The target is a carrier domain-containing protein from Pseudomonas.

Target sequence: MEDTVLKLIEEAMEAGEGTLSKEQSLDWDSIAVLTFMSLANERLDKNLSANRLNACKSVDDVIGLVTES

Starting binder sequence: SQPEIDALRGVYDAVKDKFERHPDAMAAKALKLLRFARGVVQGNLGGDESLSDQQKADVADLMSDLDDLIAVVEKQVPLNN

This is the structural model for those sequences.
Amino acid sequence: MEDTVLKLIEEAMEAGEGTLSKEQSLDWDSIAVLTFMSLANERLDKNLSANRLNACKSVDDVIGLVTES
Amino acid sequence: SQPEIDALRGVYDAVKDKFERHPDAMAAKALKLLRFARGVVQGNLGGDESLSDQQKADVADLMSDLDDLIAVVEKQVPLNN
Repeated sequence: MEDTVLKLIEEAMEAGEGTLSKEQSLDWDSIAVLTFMSLANERLDKNLSANRLNACKSVDDVIGLVTES
Repeated sequence: SQPEIDALRGVYDAVKDKFERHPDAMAAKALKLLRFARGVVQGNLGGDESLSDQQKADVADLMSDLDDLIAVVEKQVPLNN
């Protein structure tokens, strides 16, 4: 699950595969957030909150949101 | 909730701005994202009885803005040839 979420974040930000780590601070814009929400819905069947995703400060924060939903 | 309304308004603004700057390059992506965002607004905020009258009006305005922008963007994307 964690590696899957990491790869979706990389895809949403158009970062290269393997460029992010779980402890890395996350600096993404609203388009990347929405793209990630769309990917998580499509591939993981998760309905995530834009507000809570905007508040995430690290990849690990995002993994936590996906895991709790 | 007001934070979720604000976040989704911000998402709309960002997609609109990027589409306006790069209409040909962004049209297909913007359409997909806007349709998804519309579903999120409707599903998460549509019919939420805990919202104030002002918040309900803000959600309706956001839905209307999304529908309008989707219609504009659809004209840039030849989905049905």

Every structure and outcome here is a computed prediction, and none has been tested by experiment.

With the starting binder as the baseline, is predicted binding increased, decreased or unchanged by E4Q/G10A/L33M? Greatly decreased, and the mutations are dropped. In the baseline, E4 on the binder's first helix hydrogen-bonds to target S49 and the backbone of A50 and N51. G10 only grazes target S30, while L33 on the second helix rests against target L34 and T35. The variant cannot be placed reliably, so its contacts are unknown, though neutral glutamine may hold those backbone groups less well than glutamate.

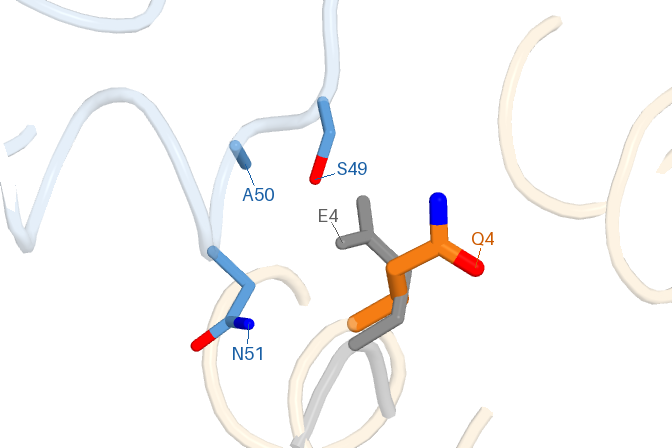
E4Q overlaid on the earlier pose near target S49, A50 and N51, with the old side chain gray, the new one orange and target residues blue. Dashes in these pictures mark polar contacts in a single prediction; some don't hold up in repeat predictions, and the text doesn't count them.

How does K32R/F36Y change predicted binding? It erodes binding, so the baseline stays. Binder F36 lies across target L34, M37, S38 and N41. Tyrosine adds a hydrogen bond to the M37 backbone but loses N41, while R32 gives up the lysine's faint contact with target S38 and E42. Either mutation could be responsible.

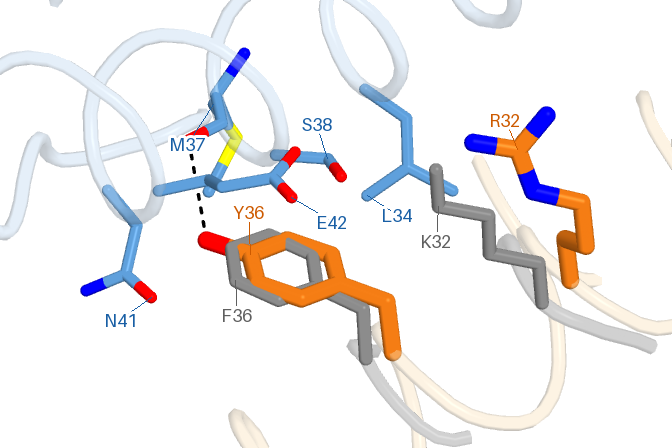
K32R/F36Y beside target L34, M37, S38, N41 and E42.

What, in brief, is the predicted binding consequence of E4V/L33S? A steep decline, with no dependable pose. Valine has no side-chain group to make binder E4's hydrogen bonds, and serine offers little of the nonpolar surface that L33 lays against target L34. Both losses are plausible causes, and the baseline stands.

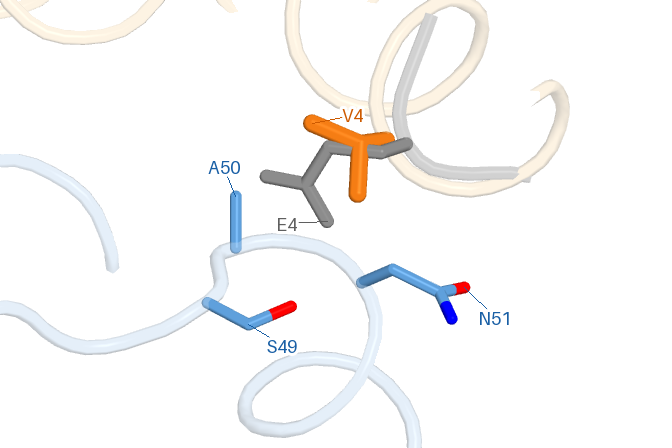
E4V overlaid on the earlier pose near target S49, A50 and N51.

Is it fair to claim that P3S/E4Y/A37W binds better than the baseline? No, it is predicted to bind far worse and is discarded. Binder P3 only brushes target N51, but tyrosine removes the E4 carboxylate, and tryptophan puts a large ring where binder A37 meets target L34. Lost hydrogen bonds or crowding might explain the result, but there is no trustworthy pose to consult.

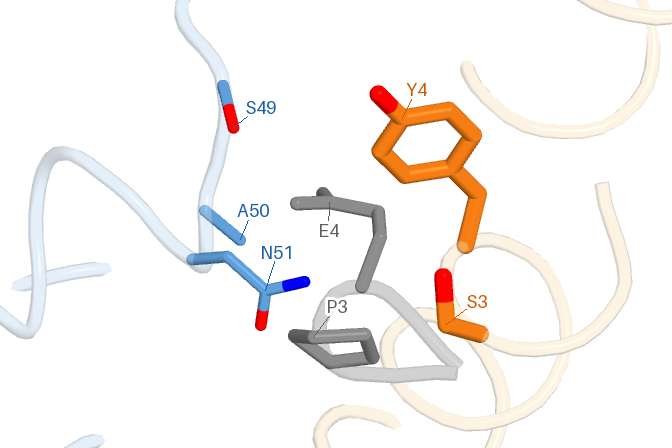
P3S/E4Y beside target S49, A50 and N51.

Would E4M/A7S/F36W count as affinity-maturing? No, predicted affinity falls sharply, the binder's placement is uncertain, and the baseline stays. Methionine cannot reproduce E4's hydrogen bonds, serine adds polarity where binder A7 nestles against target A50 and N51, and tryptophan enlarges the ring at binder position 36. Every step replacing E4 has fared badly, although each also changes something else.

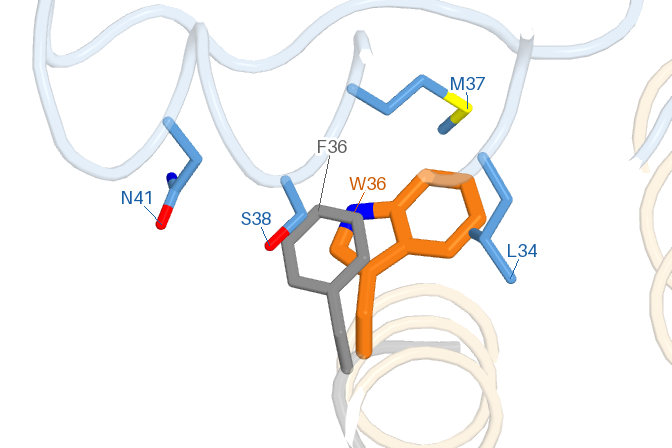
F36W overlaid on the earlier pose near target L34, M37, S38 and N41.

What happens to binding when the binder carries V11M/N80L/N81Q? It is predicted to improve, and this variant becomes the baseline. On the binder's first helix, V11 reaches only target L34, whereas the longer, flexible methionine spreads over V33, L34, M37 and A50. Binder E4 and L8 also settle against target A50, while V40 loosens from target M37. Positions 80 and 81, at the binder's tail, make no lasting contact before or after. Fuller nonpolar packing by M11 is the likeliest explanation, though this step does not isolate it.

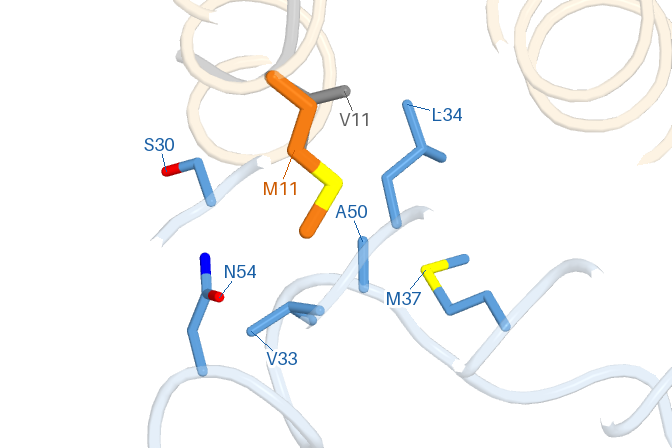
V11M beside target S30, V33, L34, M37, A50 and N54.

Does A7N/V40M increase, decrease or preserve predicted binding? It decreases it and is not kept. Binder N7 trades alanine's close fit against target A50 and N51 for hydrogen bonds to N51 and N54, and M40 firms up a faint contact with target M37. However, binder E4 loses its hold on target S49, and P3 leaves target N51. The larger residue at 7 may unseat the start of the helix, costing more than its new bonds repay.

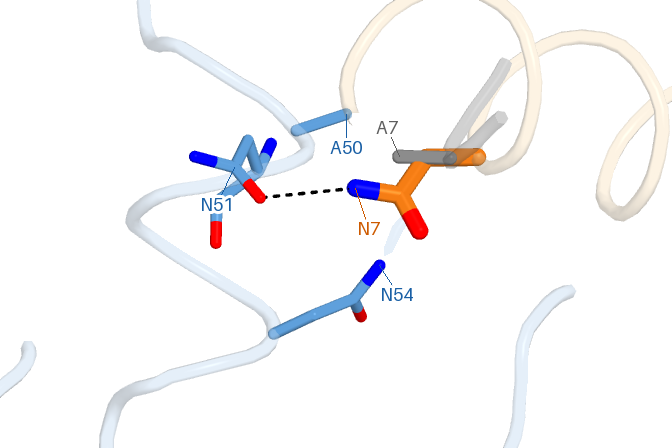
A7N beside target A50, N51 and N54.

What does L33E/F36M do to modelled binding? It erodes binding severely, and the baseline remains. Binder E33 leaves target L34 and T35 for I31, while M36 keeps L34 and S38 and adds T35 but loses M37 and N41. New contacts from binder M11 to target S30, V15 to I31 and V40 to L34 suggest a shifted pose. A charge probably suits this nonpolar patch poorly, and methionine lacks the ring's broad face.

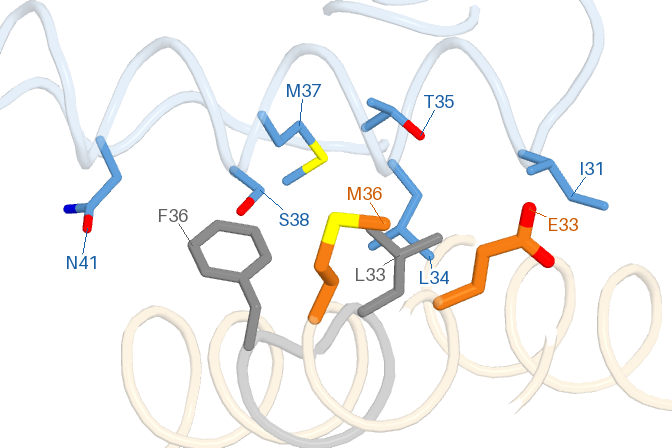
L33E/F36M beside target I31, L34, T35, M37, S38 and N41.

Which word describes the predicted effect of K18E/K29Y/F36Y on binding? Decline, so the baseline holds. Binder E18 still leans on target I31 as lysine does, and Y36 keeps phenylalanine's contacts while hydrogen-bonding to the target M37 backbone. Binder Y29, however, exchanges a salt bridge with target E14 for a hydrogen bond to T35. Losing that pair, and making the binder more negative against an acidic target, may account for the drop.

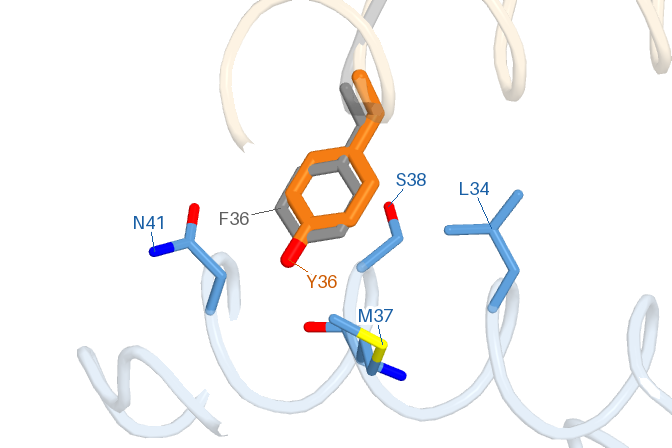
F36Y beside target L34, M37, S38 and N41.

Should one agree that M11L/K18F/L33H is a better binder than the baseline? No, it is predicted to be much worse and is set aside. Binder L11 touches only target S30, abandoning methionine's patch of V33, L34, M37 and A50. Binder F18 retains target I31, H33 keeps L34 but loses T35, and V40 regains target M37. Being nonpolar may not be enough at position 11, since branched leucine lacks methionine's reach, but the more polar H33 could share the blame.

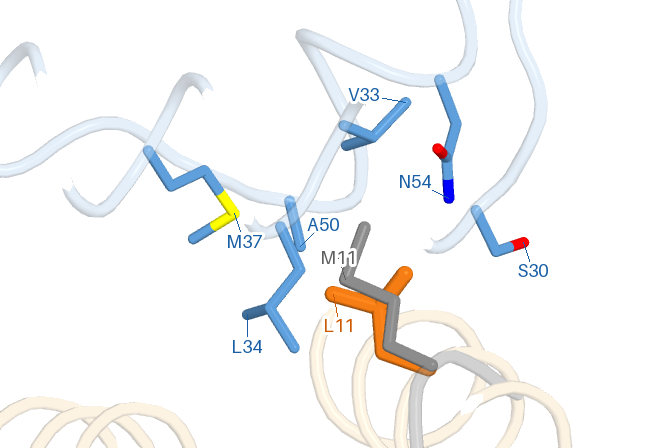
M11L beside target S30, V33, L34, M37, A50 and N54.

Does P3G/G10K mature affinity? No, predicted affinity stays about flat, and the baseline is retained. Glycine weakens the contact that binder P3 makes with target N51, and K10 merely skims target S30, as G10 does. Both positions appear to lie at the tolerant rim of the interface.

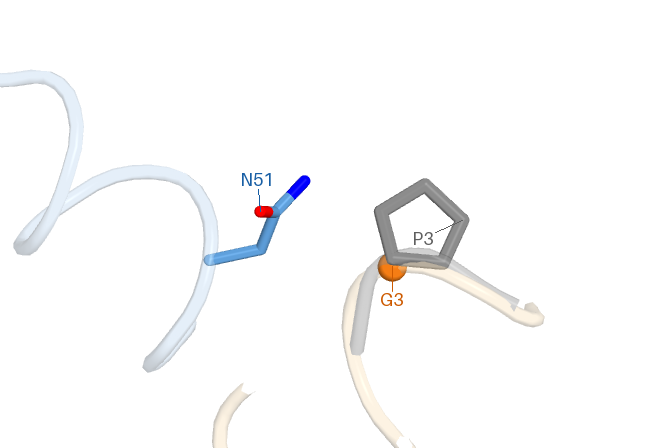
P3G beside target N51.

How does binding respond to Q2M/I5F/D6N? It is predicted to improve, making this the new baseline. These positions near the start of the binder's first helix have no persistent contact with the target before or after. Elsewhere, binder M26 comes to rest against target I31. The contacts do not explain how the mutations bring about the gain, and none can be credited individually.

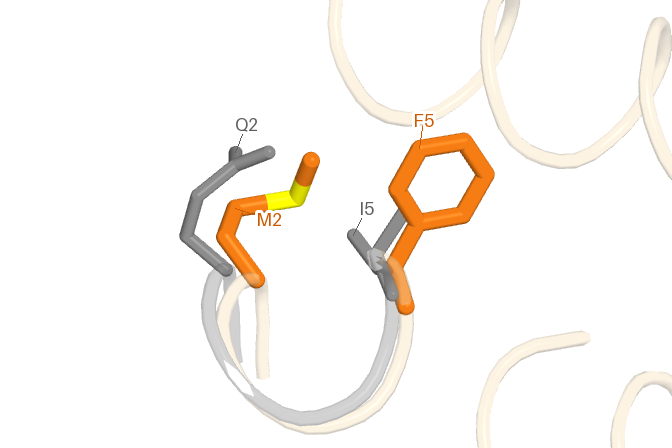
Q2M/I5F, with no target residue close enough to be drawn.

Is predicted binding raised, lowered or unchanged by P3G/M11V? Lowered greatly, so the baseline keeps P3 and M11. Binder V11 retains only target L34, surrendering V33, M37 and A50, and G3 hardly reaches target N51. Binder M26 also leaves target I31, and a baseline salt bridge from binder K32 to target E42 disappears. Because P3G is tolerated in an earlier step, the shorter side chain at 11 is the probable cause.

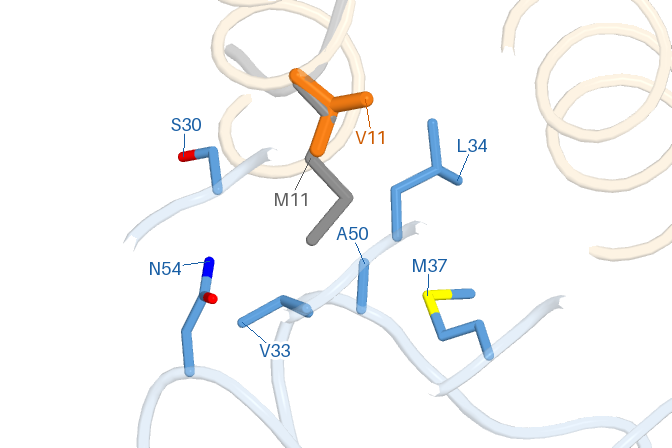
M11V beside target S30, V33, L34, M37, A50 and N54.

How does F36Y/A37S alter predicted binding? It leaves binding roughly as is, and the baseline does not change. Binder Y36 covers target L34, M37, S38 and N41 and again hydrogen-bonds to the M37 backbone, while S37 has a weaker contact with target L34 than alanine does. The two effects may cancel. Tyrosine can apparently be tolerated, which points toward its companion mutations in the earlier declines.

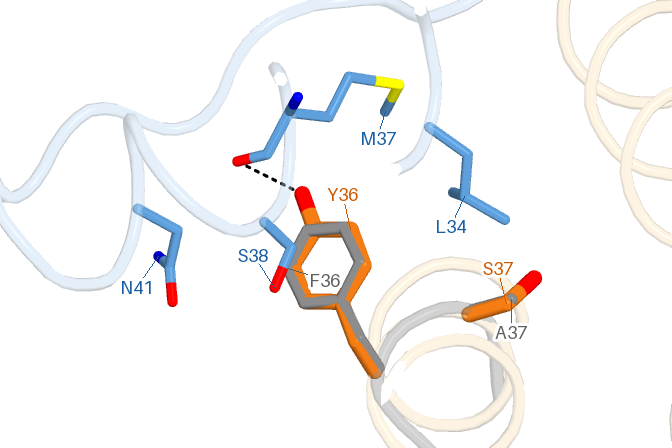
F36Y/A37S beside target L34, M37, S38 and N41.

What binding consequence is expected of M11K/V15Y/F36N? A large decline, with no credible pose, and the variant is dropped. Lysine brings a charge to the nonpolar patch that binder M11 covers, and asparagine removes the F36 ring from target L34 and M37. Tyrosine adds bulk where binder V15 just grazes target I31 and L34. Making both central side chains polar is probably more than the interface can bear.

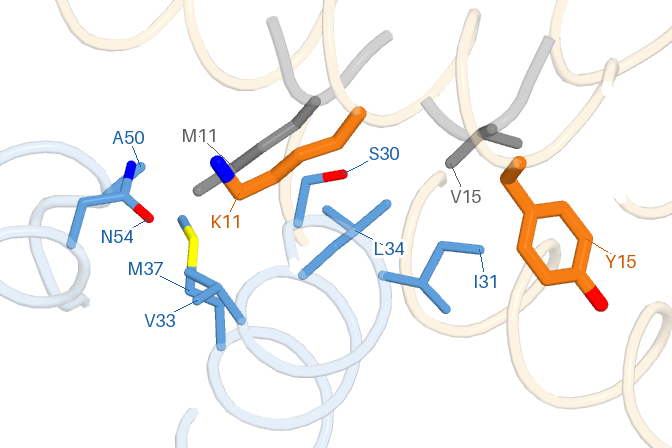
M11K/V15Y beside target S30, I31, V33, L34, M37, A50 and N54.

Does the claim that M11F/A14K/K29L outdoes the baseline hold? No, it is predicted to bind worse and is not adopted. Binder F11 keeps methionine's partners and adds target S30 and N54. Binder position 14 moves from target I31 to S30, with V15 taking up I31, while L29 forfeits the salt bridge to target E14 and only brushes I31 and T35. The binder's M26, K32 and A37 also lose their contacts with target I31, E42 and L34, respectively. The rigid ring may pry the second helix away, or the missing salt bridges may matter more.

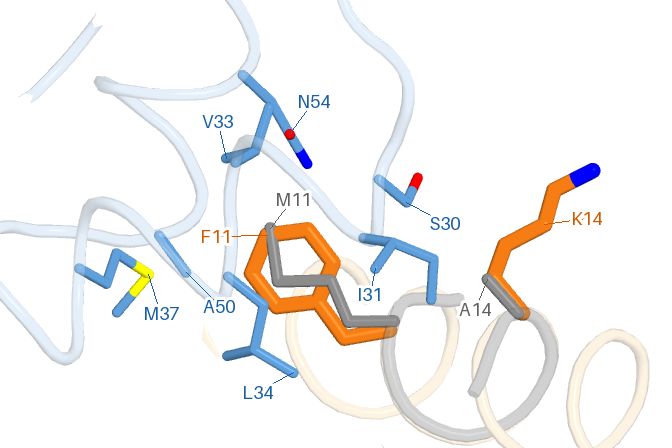
M11F/A14K beside target S30, I31, V33, L34, M37, A50 and N54.

Would A37L/P78K be considered affinity-maturing? Yes, predicted affinity rises, and the variant becomes the baseline. Binder L37 meets target L34 as alanine does, presumably burying more nonpolar surface. Position 78, on the binder's third helix, stays clear of the target before and after, though it could contribute indirectly. The gain comes despite the loss of the salt bridge between binder K32 and target E42, which therefore seems dispensable.

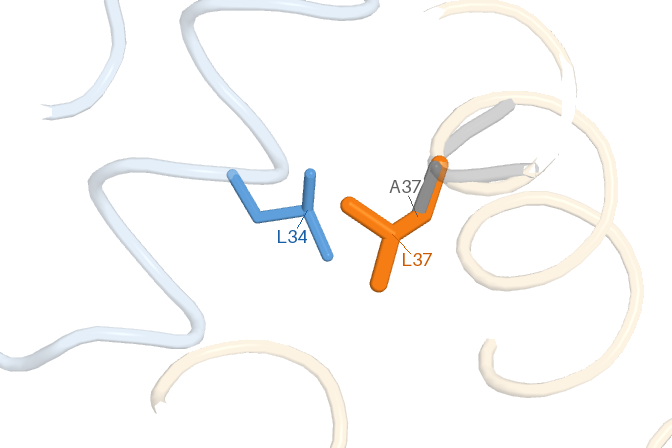
A37L beside target L34.

The best design overall carries Q2M/I5F/D6N/V11M/A37L/P78K/N80L/N81Q. It is predicted to bind far better than the starting binder, with a confidently modelled interface.

Final binder sequence: SMPEFNALRGMYDAVKDKFERHPDAMAAKALKLLRFLRGVVQGNLGGDESLSDQQKADVADLMSDLDDLIAVVEKQVKLLQ

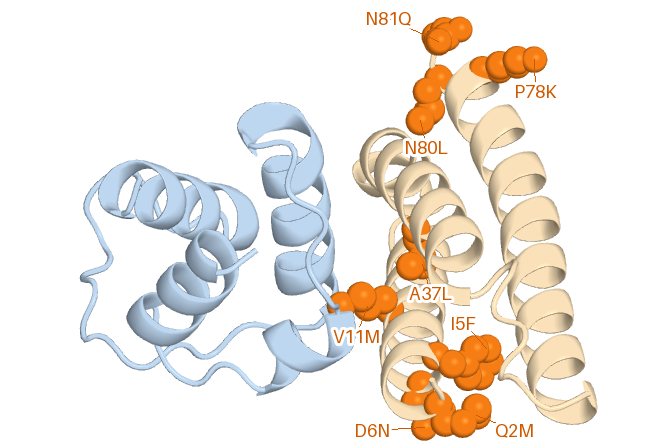
The whole final complex, with the target pale blue, the binder pale orange and the side chains that differ from the start shown as orange spheres.

The predictions favor a binder that covers the target's nonpolar patch around L34 and M37 with two helices. Binder position 11 does best with a long, flexible methionine that reaches target V33, L34, M37 and A50. On the second helix, the favored residues are leucine at 33 and 37, both against target L34, and phenylalanine at 36, where tyrosine is tolerable but shows no advantage. At one edge, binder E4 hydrogen-bonds to target S49 and the backbone of A50 and N51, with a small A7 and L8 close against A50. At the other, binder K18 and M26 rest against target I31, and K29 pairs with target E14.

Because the mutations come in groups, the cautions are inferences. The predictions argue against replacing binder E4 or L33, putting a branched or charged residue at 11, enlarging A7, removing the ring at 36, or giving up the charge at 29. They favor a well-fitted nonpolar center with its polar anchors intact over extra hydrogen bonds that come at the expense of those contacts.